The target is the UPF0738 protein Bsph_1225 from Lysinibacillus sphaericus.

Target sequence: MRKIYTIETSNFEQDQLHFSLNDNEVNLQLKPAGQLIADSDDFAFIYLLDAGEDYHYLRFPPSSWENLVHILQKKKDPILRINDEAIELINFYDELEMLVYNIEGNYNYGAEFVQTVEQHFKAILAE

Starting minibinder: MEARAYILEDDPDEVIVELDDGQKRTVPLAKNQLKRVPFEDEDGNLFVVTVIVKDGEVIDVEVD

Every structure and binding effect you will meet here is a computed prediction, and nothing has been measured.

## Step 1: K31P

We begin with K31P, at a binder loop lysine that only grazes the target's N102 and Y109. For this binder, the edit is predicted to help binding slightly, and it becomes our best design so far, the incumbent. The proline rests against Y109, and may also steady the loop by restricting its backbone.

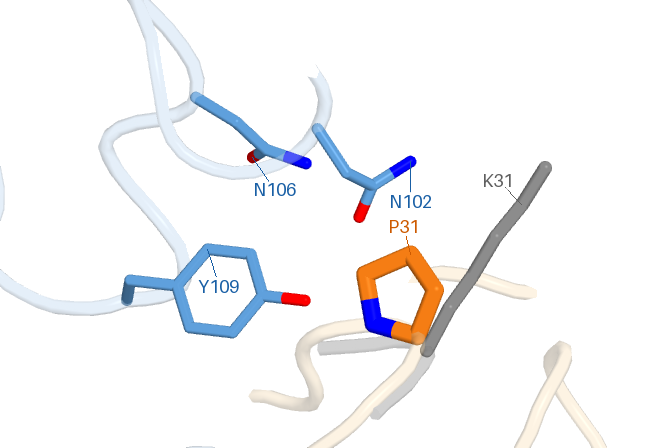
K31P beside target N102, N106 and Y109, with the old side chain gray, the new one orange and target residues blue. The close-ups each come from a single predicted structure, whose polar contacts are dashed; only those that persist from model to model count as bonds in the text.

## Step 2: D55R

Next comes D55R, at a loop aspartate that brushes target M98. In the model, it neither helps nor hurts binding, so we keep the aspartate. The arginine only skims target Q35 and E95, apparently too loosely for its charge to count.

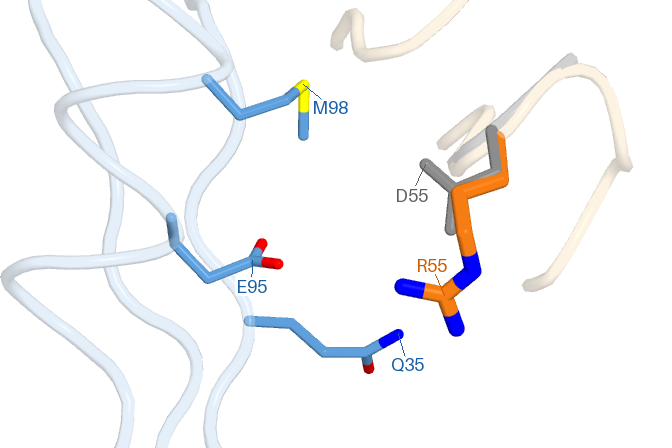
D55R with target Q35, E95 and M98.

## Step 3: A30F/N32L

Now take A30F/N32L. Binder A30 lies against target N108 and Y109. Binder N32 pairs backbones with target A38, touches L99, and hydrogen-bonds to N102 and, through its backbone, Y109. If tested, this pair should come out behind the incumbent. The phenylalanine reaches target N106 and N108, but the leucine makes no lasting contact, and binder L34 also loses its backbone bond to A38. That lost pairing may be the cost, though we cannot blame either edit alone.

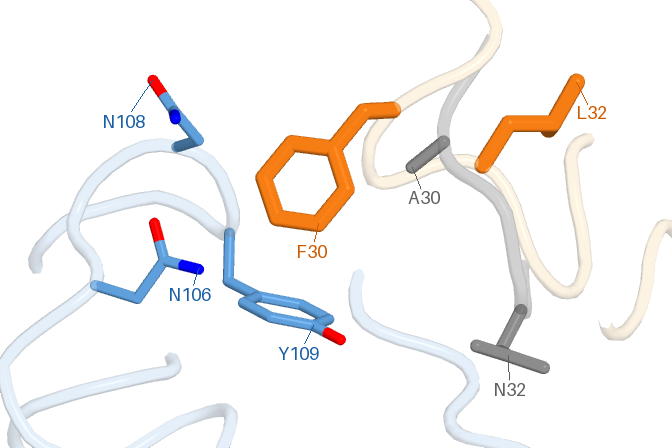
A30F/N32L near target N106, N108 and Y109, with the old binder laid onto the new pose.

## Step 4: N32W

N32W changes only that asparagine, the partner of target A38, L99, N102 and Y109. It weakens predicted binding. Tryptophan keeps the A38 bond and leans on target M98 and L99, but gives up the N102 bond. Its bulk probably suits this spot less well than a small amide.

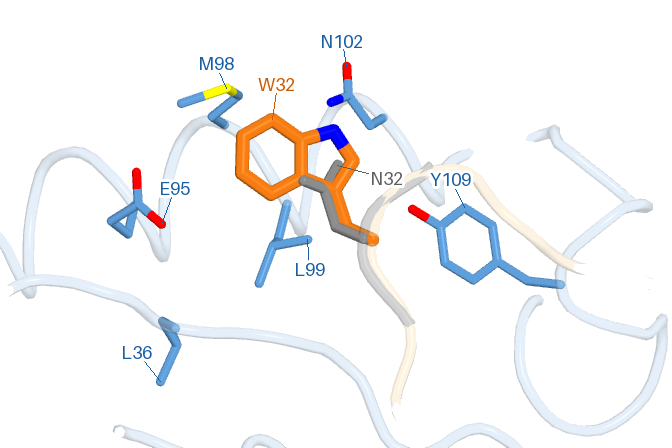
N32W among target L36, E95, M98, L99, N102 and Y109.

## Step 5: N32E

N32E swaps the same neutral amide, beside target L99 and N102, for a longer acid. I flag this one as probably far looser than the incumbent in prediction. The binder cannot be placed reliably, so we have no contacts to read. Burying a charge near leucine is one possible penalty.

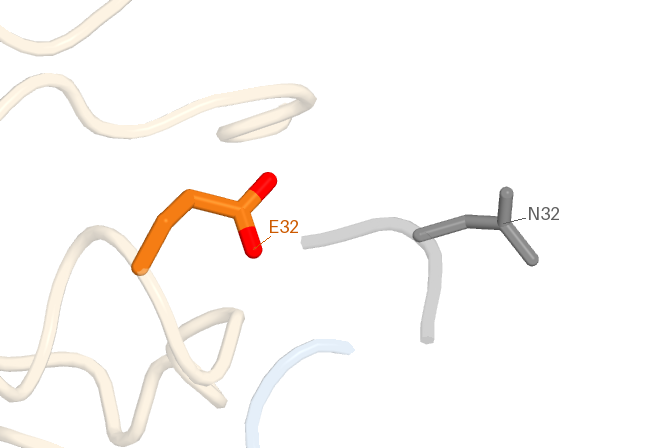
N32E, with the old binder laid onto the new pose and no target residue close enough to draw.

## Step 6: N32L/T50D

N32L/T50D replaces the asparagine again, along with a strand threonine that touches target R2. For this binder, the pair is expected to hinder binding severely. No trustworthy arrangement emerges. Leucine cannot make the amide's hydrogen bonds, which may contribute, but the aspartate's share is unknown.

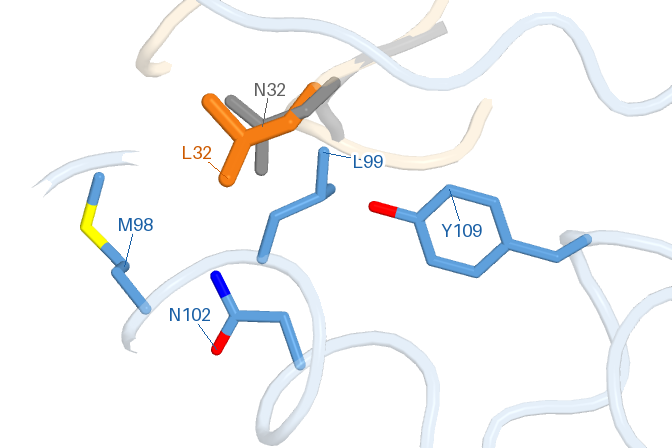
N32L with target M98, L99, N102 and Y109.

## Step 7: A30G/K54Y

In A30G/K54Y, we remove the methyl beside target N108 and Y109, and replace a strand lysine that touches target Q35, bonds to the L36 backbone and forms a salt bridge with E95. Evaluated computationally, the pair neither helps nor hurts, and the incumbent stays. Glycine keeps only faint contact, while tyrosine lies against Q35 and hydrogen-bonds to E95. Binder N32 loses target L99 and N102, but binder K35 gains a salt bridge to target D41, so gains may offset losses.

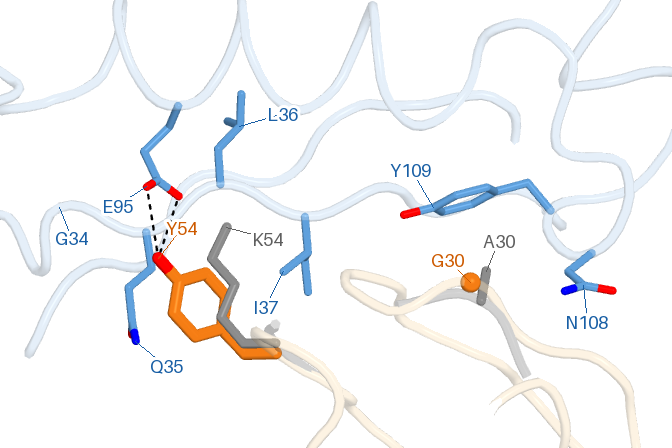
A30G/K54Y with target Q35, L36, I37, E95, N108 and Y109.

## Step 8: N32V/L34K

N32V/L34K changes both residues that pair with the backbone of target A38. Binder L34, on a strand, also touches target I37, D39 and Y57. If tested, this design should fall far behind the incumbent. Its position on the target is uncertain, so I can only suggest that a branched valine fits the loop poorly, or that lysine is unwelcome beside I37 and Y57.

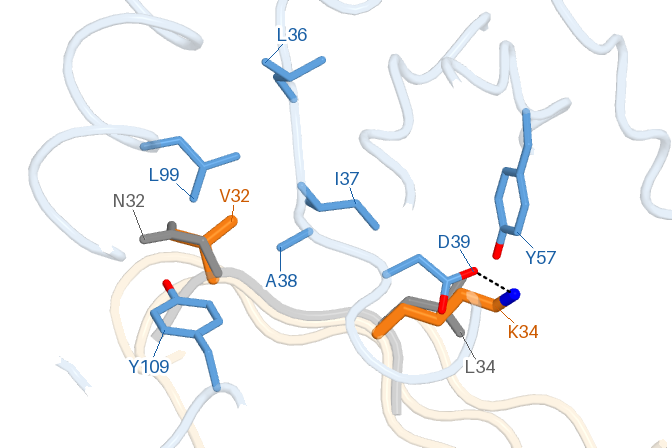
N32V/L34K with target I37, A38, D39, Y57, L99 and Y109.

## Step 9: N32M

N32M puts a flexible, nonpolar chain where the amide bonds to target N102. The edit weakens modelled binding. Methionine preserves the pairing with target A38 and contacts M98, L99 and N102. As with tryptophan, nonpolar contact seems a poor substitute for asparagine's compact, polar fit.

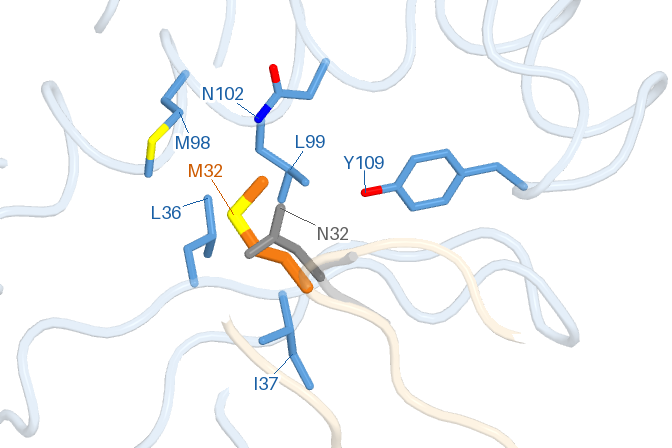
N32M among target L36, I37, M98, L99, N102 and Y109.

## Step 10: K54H/D55R

Consider K54H/D55R. The lysine engages target Q35, L36 and E95, while the aspartate hardly reaches M98. I flag this pair as probably tighter in prediction, and it joins the incumbent. Histidine hydrogen-bonds to Q35 and E95 and touches target I37. Arginine now forms the E95 salt bridge and lies along M98. Remember that D55R alone made no difference, so the histidine may be making room for it, though we have not seen K54H alone.

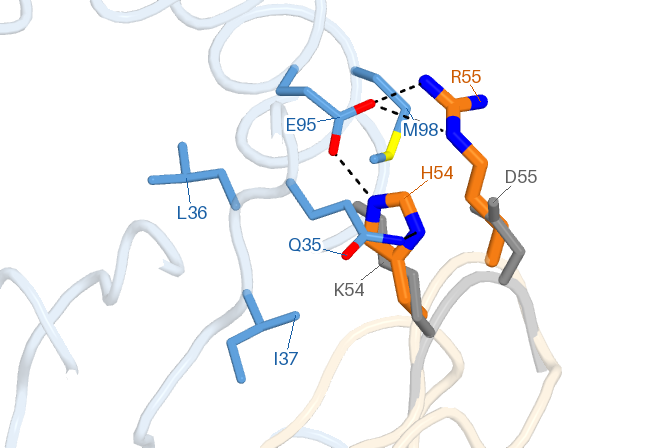
K54H/D55R with target Q35, L36, I37, E95 and M98.

## Step 11: A30G/Q33L

A30G/Q33L trims the alanine beside target N108 and Y109, and replaces a strand glutamine that hydrogen-bonds to target S40 and touches Y109. For this binder, the pair is predicted to hinder binding greatly. Leucine contacts target A38, S40 and Y109 without that bond, glycine makes little contact, and binder N32 loses its side-chain bonds to N102 and Y109. The loop's polar network seems to loosen.

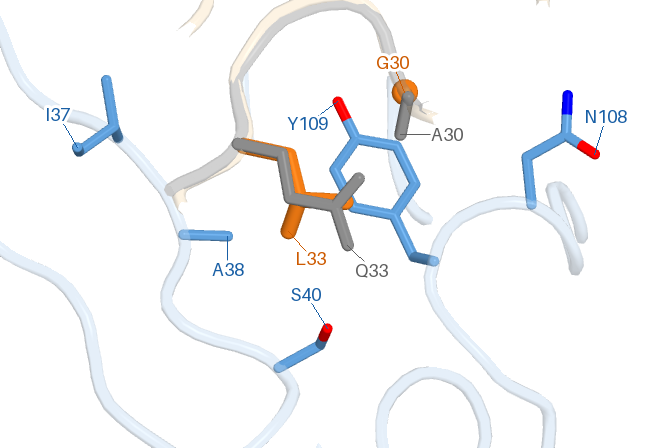
A30G/Q33L with target I37, A38, S40, N108 and Y109.

## Step 12: N32M/Q33L

N32M/Q33L replaces the neighbouring amides that bond to target N102, Y109 and S40. Evaluated in the model, it hurts binding slightly. Those side-chain bonds go, but methionine keeps backbone bonds to target A38 and Y109, and leucine touches both. Binder R36 gains a salt bridge to target D41, which may soften the loss. So Q33L does not always bring a large penalty.

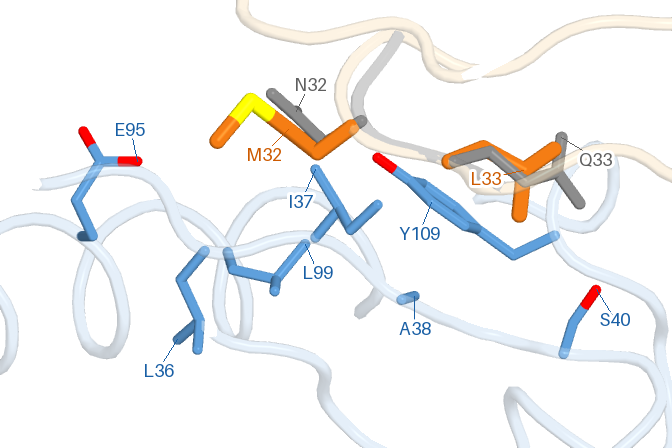
N32M/Q33L with target I37, A38, S40, L99 and Y109.

## Step 13: P28T

P28T changes a strand proline that has no persistent contact with the target. If tested, it should come out level with the incumbent, so the proline stays. Threonine reaches target N108, but this peripheral contact apparently adds little.

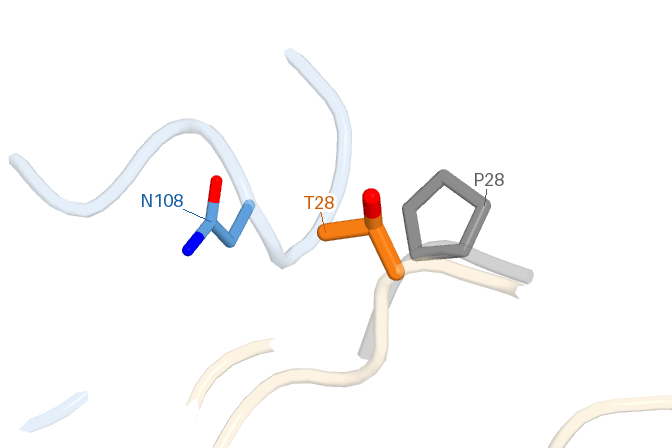
P28T beside target N108.

## Step 14: N32Y/T50L

Now N32Y/T50L. In this incumbent, the asparagine touches target M98 and L99 and bonds to A38, N102 and Y109, while the threonine skims target R2 and Y57. The pair weakens computed binding. Tyrosine spreads over target I37, M98, L99 and N102, and leucine meets R2. However, the amide's bonds vanish and binder L34 loses I37 and Y57, suggesting that the ring crowds its neighbours.

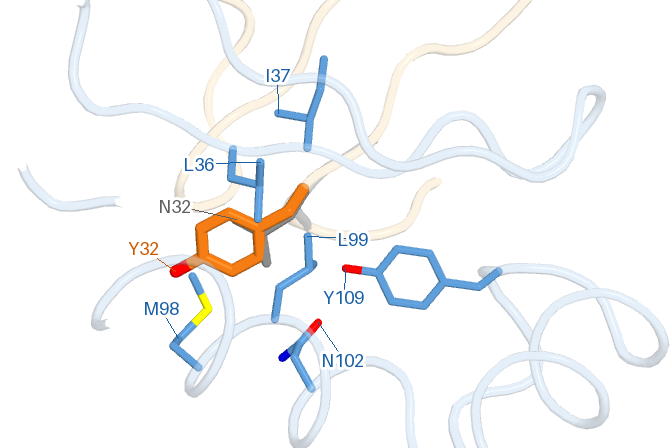
N32Y among target L36, I37, M98, L99, N102 and Y109.

## Step 15: I52V/D64S

I52V/D64S shortens a strand isoleucine lying against target I37, L48 and Y57, and replaces the terminal aspartate, which grazes target R2. I flag its predicted binding as probably indistinguishable from the incumbent's, and we keep neither edit. Valine retains only I37, and serine makes no stable contact. Binder D60 gains a hydrogen bond to Y57, perhaps compensating.

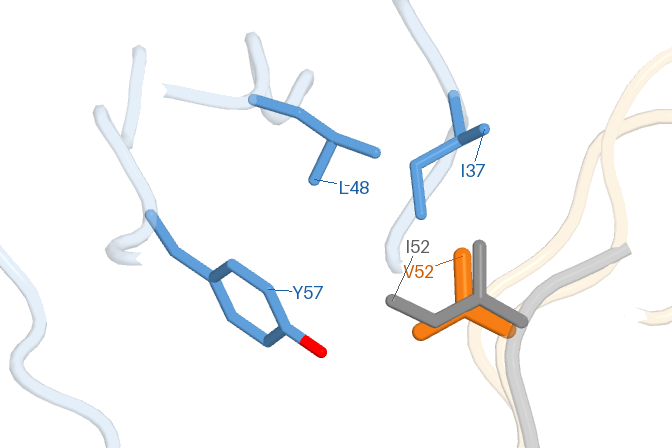
I52V with target I37, L48 and Y57.

## Step 16: A30G/H54N

A30G/H54N alters the alanine against target N108 and Y109, and the histidine bonded to target Q35 and E95. For this binder, we expect the pair to hinder binding sharply. Asparagine keeps Q35 and I37 but misses E95. Glycine only brushes Y109, and binder P31 and N32 lose nonpolar contacts. Weakening two patches together may explain the drop.

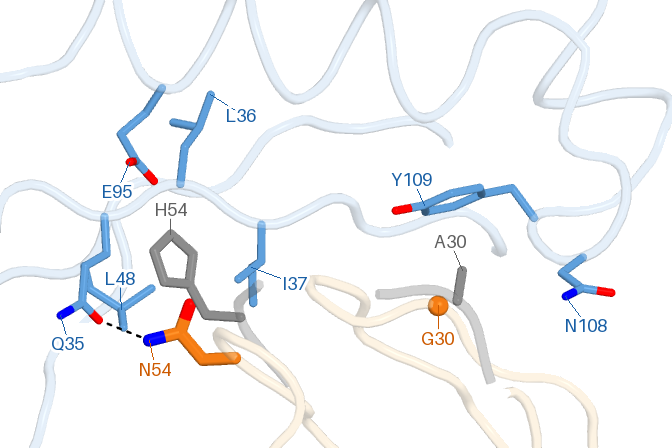
A30G/H54N with target Q35, I37, E95, N108 and Y109.

## Step 17: I52A/E62D

I52A/E62D shortens two strand residues, the isoleucine against target I37, L48 and Y57, and a glutamate salt-bridged to target R2. Evaluated computationally, the pair helps binding, and both edits enter the incumbent. Alanine makes little contact, but aspartate keeps the bridge, bonds to the R2 backbone and touches target M1. Nearby, binder I59 meets L48, binder D60 bonds to Y57, and the backbone of binder V61 bonds to R2. The shorter side chains may together let this strand settle closer.

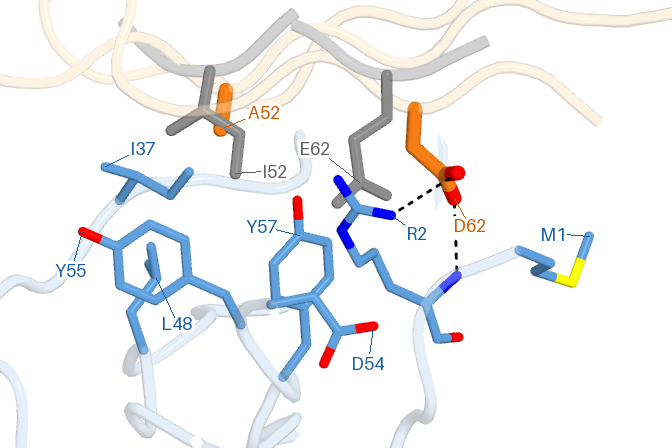
I52A/E62D with target M1, R2, I37, L48, Y55 and Y57.

## Step 18: R36K/D64F

R36K/D64F replaces a strand arginine salt-bridged to target D39, and the terminal aspartate that skims target M1. If tested, it should finish level with the incumbent, which we retain. Lysine bridges to target D39 and D42, and phenylalanine rests on M1, while binder R55 loses target M98. The contacts do not clearly explain why these additions bring no gain.

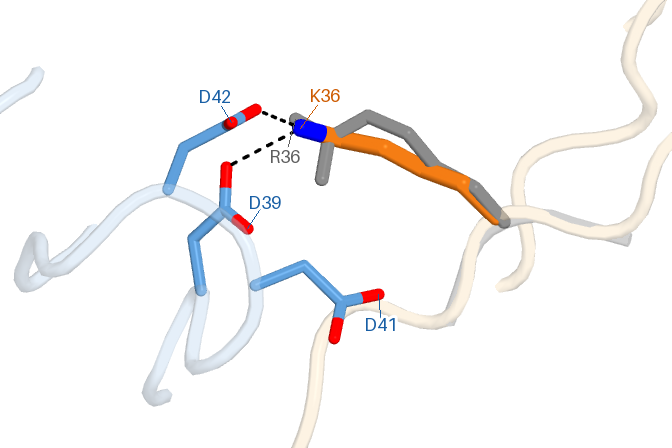
R36K with target D39, D41 and D42.

## Step 19: V53D/H54T

V53D/H54T changes a strand valine that grazes target I37, and the histidine engaging target Q35, I37 and E95. The pair greatly weakens predicted binding. Threonine holds only Q35, and aspartate gains no partner. Losing E95 echoes H54N, although aspartate, a poor strand former, could also unsettle the binder.

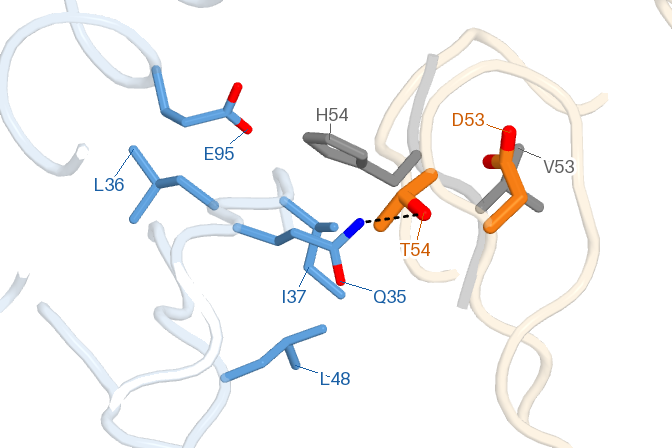
V53D/H54T with target Q35, L36, I37, L48 and E95.

## What this target wants

The best design carries K31P/I52A/K54H/D55R/E62D. It is predicted to bind far better than the start, with a confidently modelled interface.

Final sequence: MEARAYILEDDPDEVIVELDDGQKRTVPLAPNQLKRVPFEDEDGNLFVVTVAVHRGEVIDVDVD

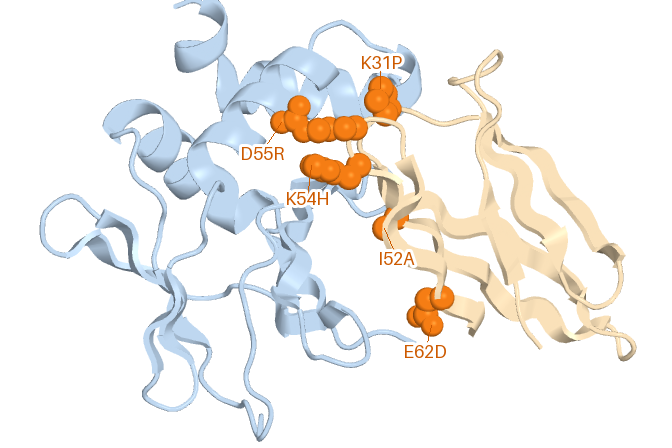
The final complex, with the target pale blue, the binder pale orange and side chains that differ from the start as orange spheres.

So what do the predictions favor? At the centre, they favor binder N32 and L34 pairing backbones with target A38, the leucine covering target I37 and Y57, and the asparagine bonding to N102 and Y109. Every design that replaces this asparagine falls behind. Around it, binder A30 and P31 offer compact surfaces to Y109, binder Q33 bonds to target S40, and a positive side chain at binder position 36 meets target D39.

On the flanks, they favor binder H54 with R55, a hydrogen-bonding ring and a positive charge facing target Q35 and E95. They also favor a small A52 with a short, acidic D62, a combination that brings the binder's last strand into fuller contact with target M1, R2, L48 and Y57.

They argue against bulky, nonpolar or acidic residues at binder position 32. With less certainty, because those edits come in pairs, they discourage charge at 34 or 53, glycine at 30, and short side chains at 54 that miss target E95. Extra contact at binder positions 28 and 64 shows no predicted benefit, so preserve the polar fit before you add surface.